# How a nanobody sits on nicotinate-nucleotide adenylyltransferase

The starting design is a 124-residue nanobody that lies against a mostly helical patch of its target, a probable nicotinate-nucleotide adenylyltransferase from Pseudomonadota. Every structure and ranking here comes from computation, and none reflects a measured affinity.

Target sequence: MKIGILGGTFDPPHIGHLNISLEAIKKFQLNKVIWLITKKNPLKKKNSMDDVFHRIKLCNEFVKKNKNIIKIQYTEEKTGSNFLFDNIGYIIKKSVNHNYYFIMGADSFVKFNQWKKYNEILNKLSIIVINRPEFSIKSLNSIAAKKLEKYKSLNLVSKDKQHRWYFLSTKGMNVSSSKIKKTVNAN

Starting nanobody: EVQLLESGGGEVQPGGSLRLSCAASGFTFSDSNMSWYRQAPGKQREWVSIILLFDVTFYAESVKGRFTISRDNAKNTLYLQMSSLRAEDTAVYYCARIPRRTSFPLPNLKVLYWGQGTLVTVKP

Modelled complex:
Amino acid sequence: MKIGILGGTFDPPHIGHLNISLEAIKKFQLNKVIWLITKKNPLKKKNSMDDVFHRIKLCNEFVKKNKNIIKIQYTEEKTGSNFLFDNIGYIIKKSVNHNYYFIMGADSFVKFNQWKKYNEILNKLSIIVINRPEFSIKSLNSIAAKKLEKYKSLNLVSKDKQHRWYFLSTKGMNVSSSKIKKTVNAN
Amino acid sequence: EVQLLESGGGEVQPGGSLRLSCAASGFTFSDSNMSWYRQAPGKQREWVSIILLFDVTFYAESVKGRFTISRDNAKNTLYLQMSSLRAEDTAVYYCARIPRRTSFPLPNLKVLYWGQGTLVTVKP
């Protein structure tokens, strides 16, 4: 199967999370997307596990009509780590012979080089970078984009077993309607 | 040129039904998020329902169970089937095009384009 992983706090879950999940499913023919819940605050809140359980409940209610394609997981208790690299590794090891895709926004990709073992993530899974209009140039010129340039793919389907990263662009801005102001064009 | 043209409004008794249509042109309808909004006299425009990719739908709590959003991509038409209508459903109903990559939580969606509106009146 082809499985996407979308990390986030989901506090609360909202239509934006579901939109990018559905877009990735359509463009990459994913069978499902895992919403991988992260702790909201990295510093010492003991009631944070109660908050995580609440966010799991909110996510399950939010996607109740789409549970066949959206799965909710929290793995940081099992891994003892709040680093995404470790938690993605746990998910991949628990499920055999799937093609995994990490879904992230272009805004996060700009700072991706700050993540634990970011340059090794393609040993585990492919990356889908979802463009946001203000971040196209910054994300494509980021440290991570330059470091991982060899593994960038222009085509949506890889014919080999090499993991790659993909940039899922938006349609161009409508210049006549924007007067060169930022405008988000929905596709 | 983007156009959204609503129709199907009218007068109806409480408990009655109406089906609104929105004819769309000037963009790729099948790849778009589409929504219904309404504005009652003297009130702010409020969100009613949205339809996403794969016909994934969400509804405002006030209409859940009574209204059904749908679309026909072959006809570039958005629909709102309204049933069990109440006096508080009286409003001008607007078709709206929503950005695909919205980060705003419901009901505060950013709207790219508005339709002209169609009036629905539920008589007491």

Residues are numbered sequentially along each chain, without an antibody numbering scheme. The binder's CDR2 loop spreads Ile50, Leu52, Leu53, Phe54, Val56 and Phe58 over a surface that includes target Ile15, Leu18, Leu22, Ile25 and Phe62. In CDR3, Arg100 and Arg101 form salt bridges with target Glu23, while Leu106 and Leu109 lean on target Ile15. In CDR1, Asp31 pairs with target Lys26, and Asn33 hydrogen-bonds to target Asn19.

Each mutant is built on the incumbent, the best design so far, and compared with it. Substitutions are always in the binder.

## Around target Glu23 and Gly16

What does L53H do in CDR2? The mutant ranks far lower. Binder Leu53 rests against target Leu22 and Glu23, and with histidine there the nanobody cannot be placed reliably. A polar ring is probably a poor match for the target's leucine.

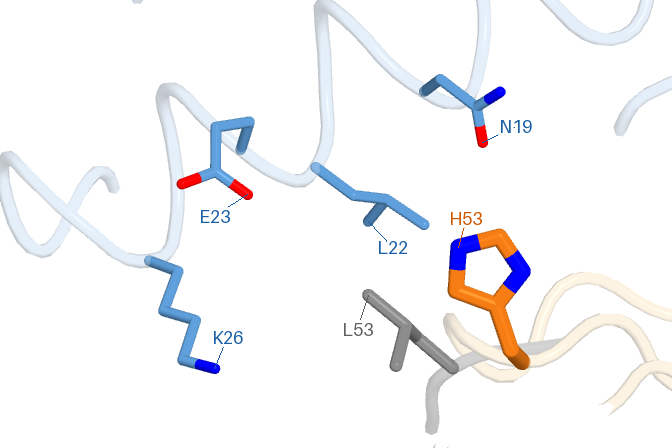
L53H beside target Asn19, Leu22, Glu23 and Lys26, with the old side chain in gray, the new one in orange and target residues in blue. Here and below, any dashes link polar atoms that lie close in one sampled model; the text follows the consensus of the predictions, so the two can differ.

How does T102V fare in CDR3? It ranks lower. Binder Thr102 makes a main-chain hydrogen bond with the backbone of target Gly16, whereas the mutant's position is uncertain. Valine is about the same size but has no hydroxyl, so that group may help set the loop's shape.

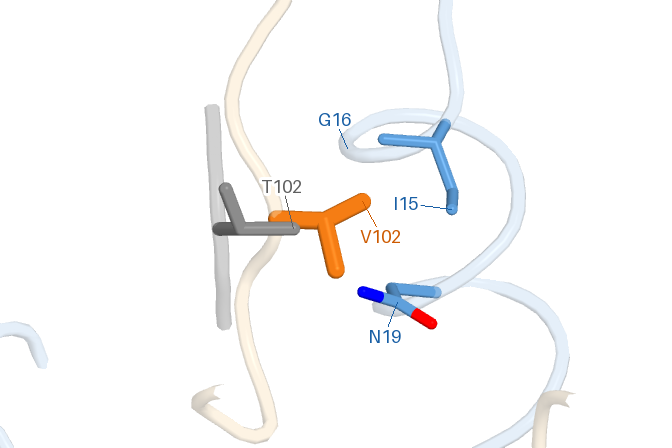
T102V, overlaid on the earlier pose, with target Ile15, Gly16 and Asn19.

And the pair L53F/R101D? This ranks far lower, with no dependable docking arrangement. Besides pairing with target Glu23, binder Arg101 touches target Ile130, Asn131 and Thr170 and hydrogen-bonds to the Asn131 backbone. Aspartate would put like charges together, though a bulkier residue 53 against target Leu22 could also be responsible.

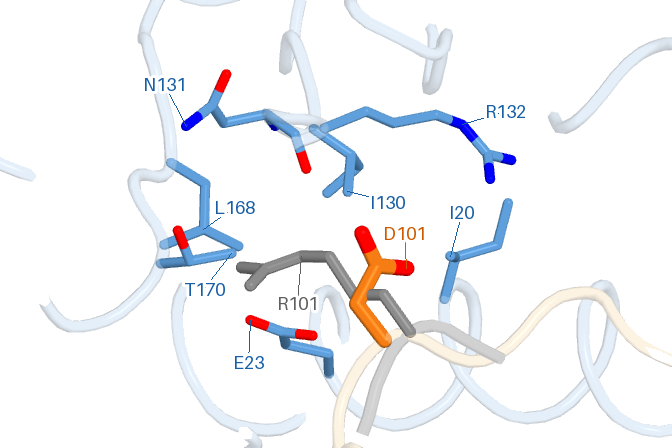
R101D, overlaid on the earlier pose, with target Ile20, Glu23, Ile130, Asn131, Arg132, Leu168 and Thr170.

## Around target His14 and Ile15

Does P105L matter? The ranking hardly moves, and the starting design stays. Binder Pro105 only grazes target His14, and leucine finds no lasting partner. The nanobody shifts, bringing its Phe104 against target Ile15 while its Arg101 loses the hydrogen bond to target Asn131.

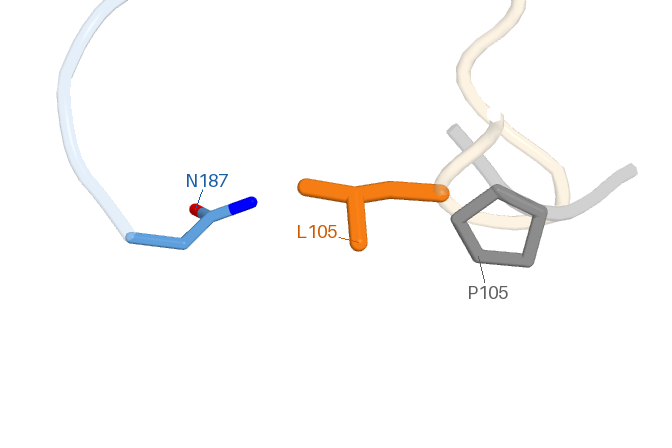
P105L near target Asn187, with the old binder overlaid on the new pose.

What comes of T28R/L52R? A far lower rank follows, and the model cannot settle on a pose. Binder Thr28 has no regular contact, but Leu52 nestles among target Ile15, Leu18 and Leu22. A charge in that greasy patch is the likelier cause, although the two substitutions are not separated.

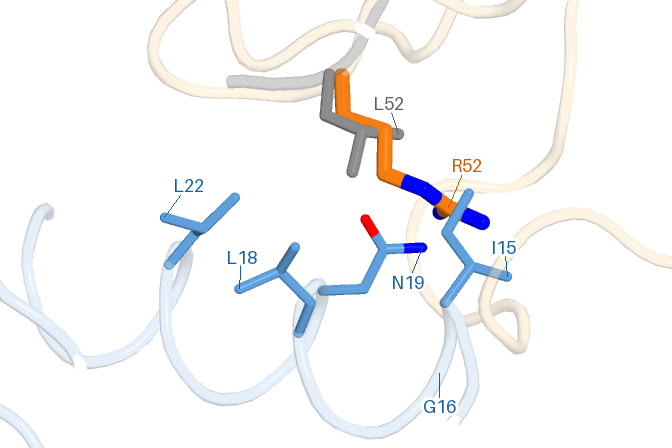
L52R, overlaid on the earlier pose, with target Ile15, Gly16, Leu18, Asn19 and Leu22.

What about the opposite charge, L52E? It ranks lower than the incumbent. The contacts of binder Leu52 with target Ile15, Leu18 and Leu22 give way to an unresolved pose. Burying a carboxylate means stripping away its water, and these hydrocarbon side chains presumably offer little in return.

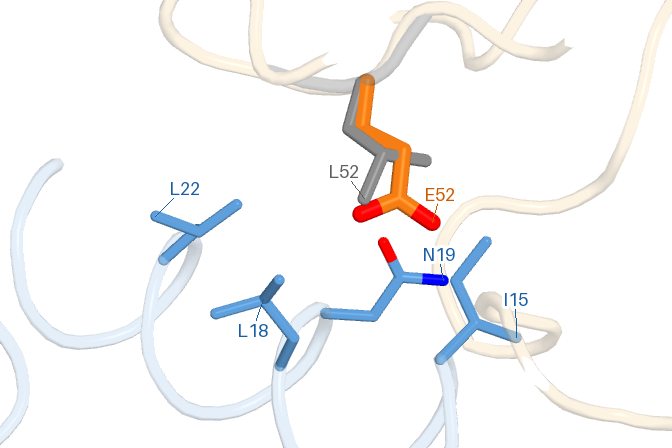
L52E, overlaid on the earlier pose, with target Ile15, Leu18, Asn19 and Leu22.

Where does F104A land? It ranks higher and becomes the incumbent. Phenylalanine and alanine both merely brush target Ile15, but the pose adjusts and binder Arg101 gains a hydrogen bond to the backbone of target Leu168. The benefit may be indirect, with CDR3 settling more easily without the ring.

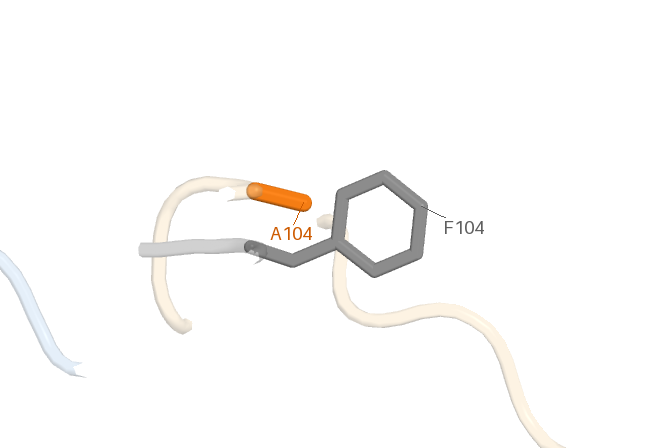
F104A, with no target residue near enough to be drawn.

## Target Lys26 and the base of CDR3

How is L53W received? The mutant ranks far lower. In the incumbent, binder Leu53 fits against target Leu22, Glu23 and Lys26, while tryptophan yields no trustworthy placement. Together with histidine and phenylalanine, this suggests a site shaped for leucine and awkward for rings.

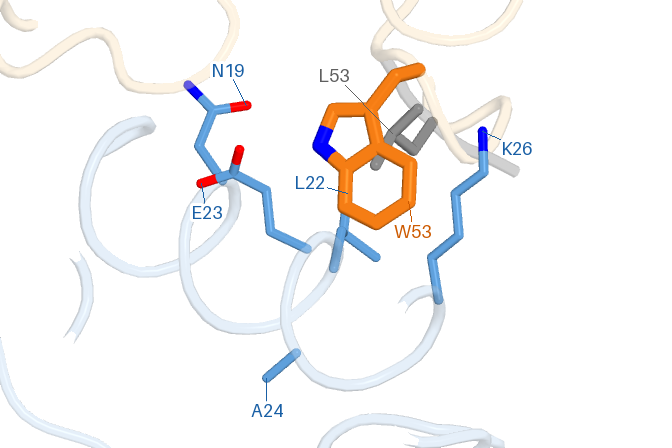
L53W, overlaid on the earlier pose, with target Asn19, Leu22, Glu23, Ala24 and Lys26.

What is the effect of Y113F? The two designs rank about level, so tyrosine stays. The pose moves, but neither ring at binder position 113 holds a steady contact with the target, and the hydroxyl appears to matter little.

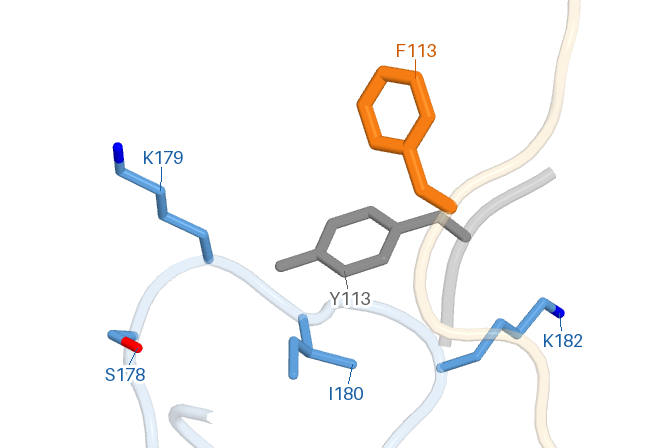
Y113F with target Ser178, Lys179, Ile180 and Lys182.

What happens with D31T/L112D? The pair ranks higher, and both substitutions are carried forward. Binder Asp31 trades its salt bridge to target Lys26 for a glancing touch from threonine, and position 112 has no stable contact before or after. As the pose shifts, binder Arg101 also loses its packing against target Ile130 and Asn131 and its bond to target Leu168. These contacts do not explain the gain, and neither substitution can be credited alone.

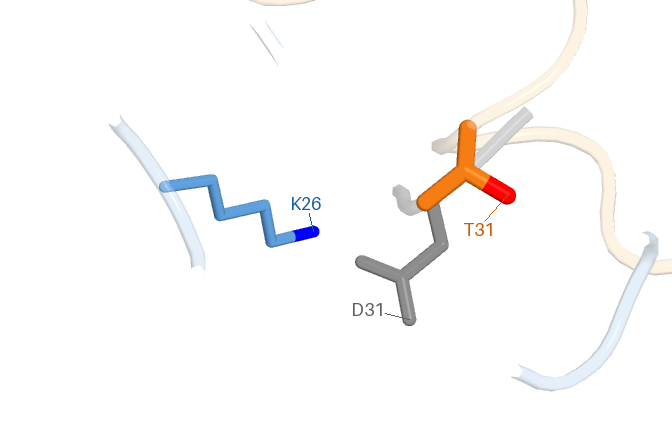
D31T beside target Lys26.

## CDR2 and CDR3 along the target helices

How does L52V/T102R compare? It ranks far lower and cannot be docked with confidence. In the incumbent, binder Leu52 meets target Ile15 and Leu18, while Thr102 lies against target Ile15 and hydrogen-bonds through its backbone to target His14 and Gly16. Valine may fall short of its partners, arginine may crowd a close approach, or both.

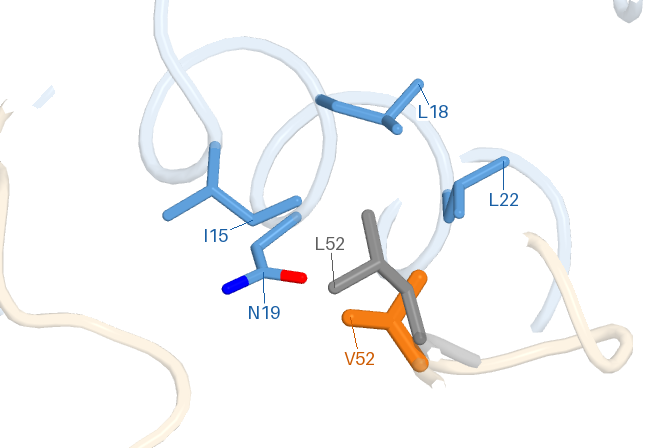
L52V with target Ile15, Leu18, Asn19 and Leu22.

What does V56T/Y59D bring? The rank is lower. Binder Val56 touches target Leu22 and Asn66; threonine keeps the asparagine contact and adds a hydrogen bond to it, but lets go of the leucine. Binder position 59 loses its faint contact with target Lys65, which now hydrogen-bonds to binder Thr57, and binder Leu53 slips off target Lys26. The new polar bonds apparently do not make up for the lost packing.

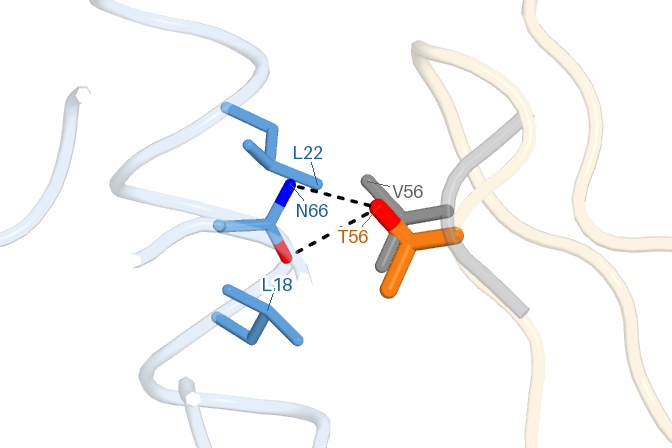
V56T with target Leu18, Leu22 and Asn66.

And R100A/A104S, both in CDR3? This mutant ranks lower. Binder residue 100 keeps its backbone hydrogen bond to target Asn19, and residue 104 still skims target His14. The shifted pose even brings binder Phe58 onto target Ile15 and binder Arg101 onto target Ile130, so the contacts leave the drop unexplained. Losing positive charge near target Glu23 is one possibility.

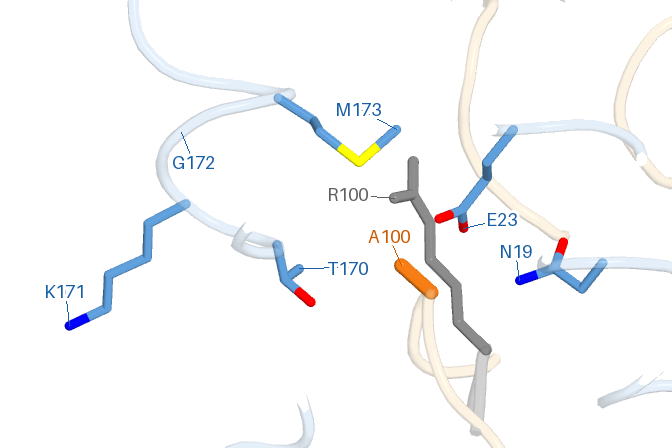
R100A with target Asn19, Glu23, Thr170, Lys171, Gly172 and Met173.

## Around target Leu22 and Ile25

What does F54L change? It ranks higher and takes over as the incumbent. Binder Leu54 touches target Leu22, Ile25 and Lys26, just as phenylalanine does. With the partners unchanged, the smaller, branched side chain may simply fit this helix surface better.

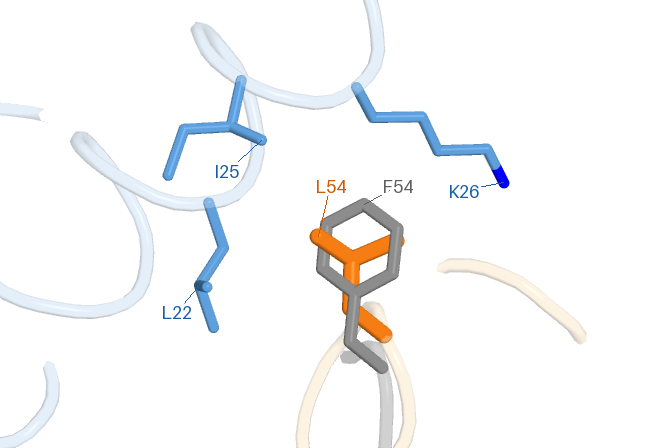
F54L with target Leu22, Ile25 and Lys26.

How does L54A/P99S turn out? It ranks far lower, and its placement is unreliable. Alanine probably cannot cover target Leu22, Ile25 and Lys26 as binder Leu54 does. Binder Pro99 has no consistent target contact, but replacing it could loosen CDR3 and contribute too.

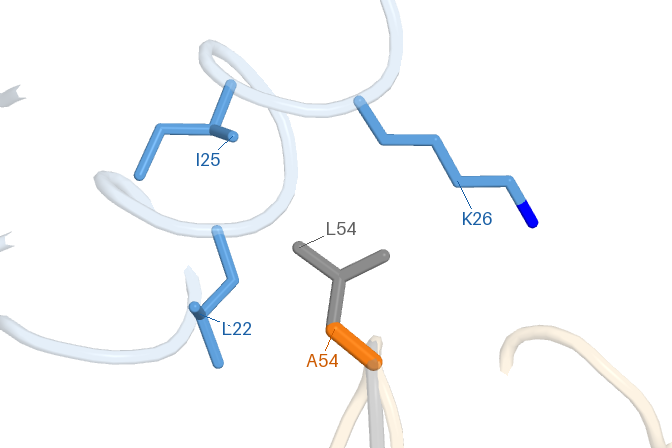
L54A, overlaid on the earlier pose, with target Leu22, Ile25 and Lys26.

## The edges of the interface

Where does N33V/R97Q stand? It ranks far lower than the incumbent. By now binder Asn33 only lightly touches target Ile15 and Asn19, as does valine, and neither residue at binder position 97 engages the target steadily. The pose shifts and binder Leu53 leaves target Lys26, which seems too little to explain the fall. One or both original residues may support the loops from within.

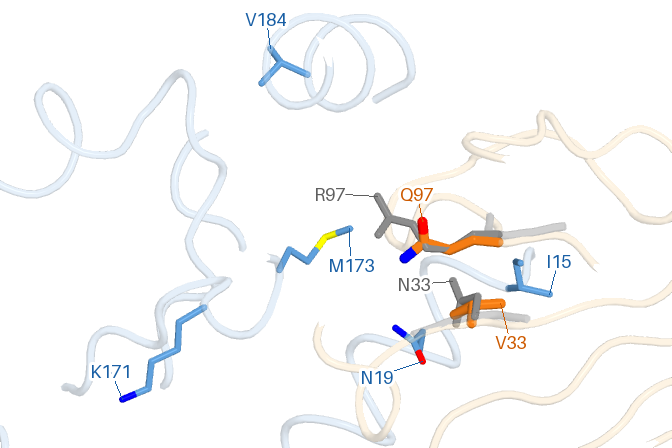
N33V/R97Q with target Ile15, Asn19, Lys171, Met173 and Val184.

Does D112E make a difference? The rank is essentially unchanged, and aspartate is kept. Although the pose moves, neither acid at binder position 112 has a persistent target partner, so the extra methylene seems unimportant.

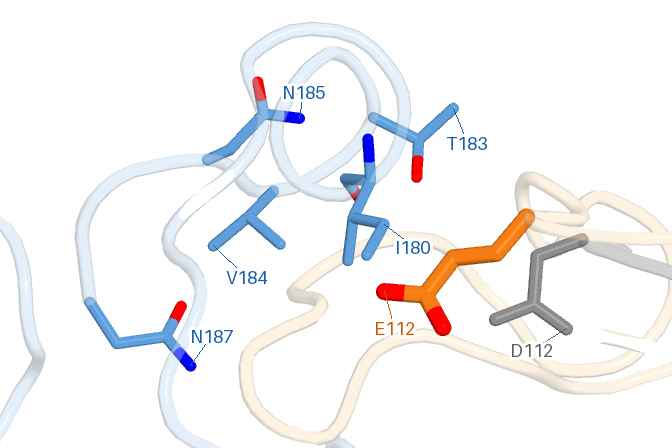
D112E with target Ile180, Thr183, Val184, Asn185 and Asn187.

## The whole interface

The best design carries D31T/F54L/F104A/L112D. It ranks far higher than the start, and its interface is predicted with moderate confidence.

Final nanobody: EVQLLESGGGEVQPGGSLRLSCAASGFTFSTSNMSWYRQAPGKQREWVSIILLLDVTFYAESVKGRFTISRDNAKNTLYLQMSSLRAEDTAVYYCARIPRRTSAPLPNLKVDYWGQGTLVTVKP

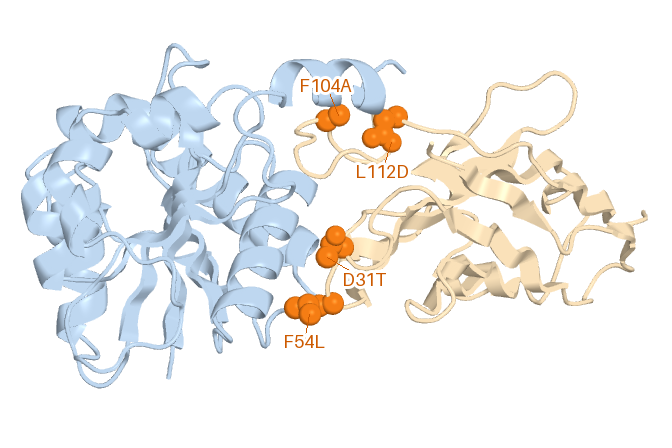
The final complex, with the target in pale blue, the binder in pale orange and side chains that differ from the start as orange spheres.

The predictions favor a hydrophobic CDR2 face over target Ile15, Leu18, Leu22, Ile25 and Phe62. Leucine ranks best of the residues tried at binder positions 52, 53 and 54, with Val56 and Phe58 completing the patch. In CDR3, the favored design pairs Arg100 and Arg101 with target Glu23, bonds the Thr102 backbone to target Gly16, rests Ser103 on target His14 and covers target Ile15 with Leu106 and Leu109. Alanine is preferred to phenylalanine at binder position 104, while Thr31 and Asp112 are supported only as a pair.

In the binder, the predictions argue against charge at 52, rings at 53 and valine at 102. Paired substitutions also suggest, less firmly, that one should avoid shrinking Leu52 or Leu54, making Val56 polar, removing Arg100 or Arg101, or replacing Asn33 and Arg97 together.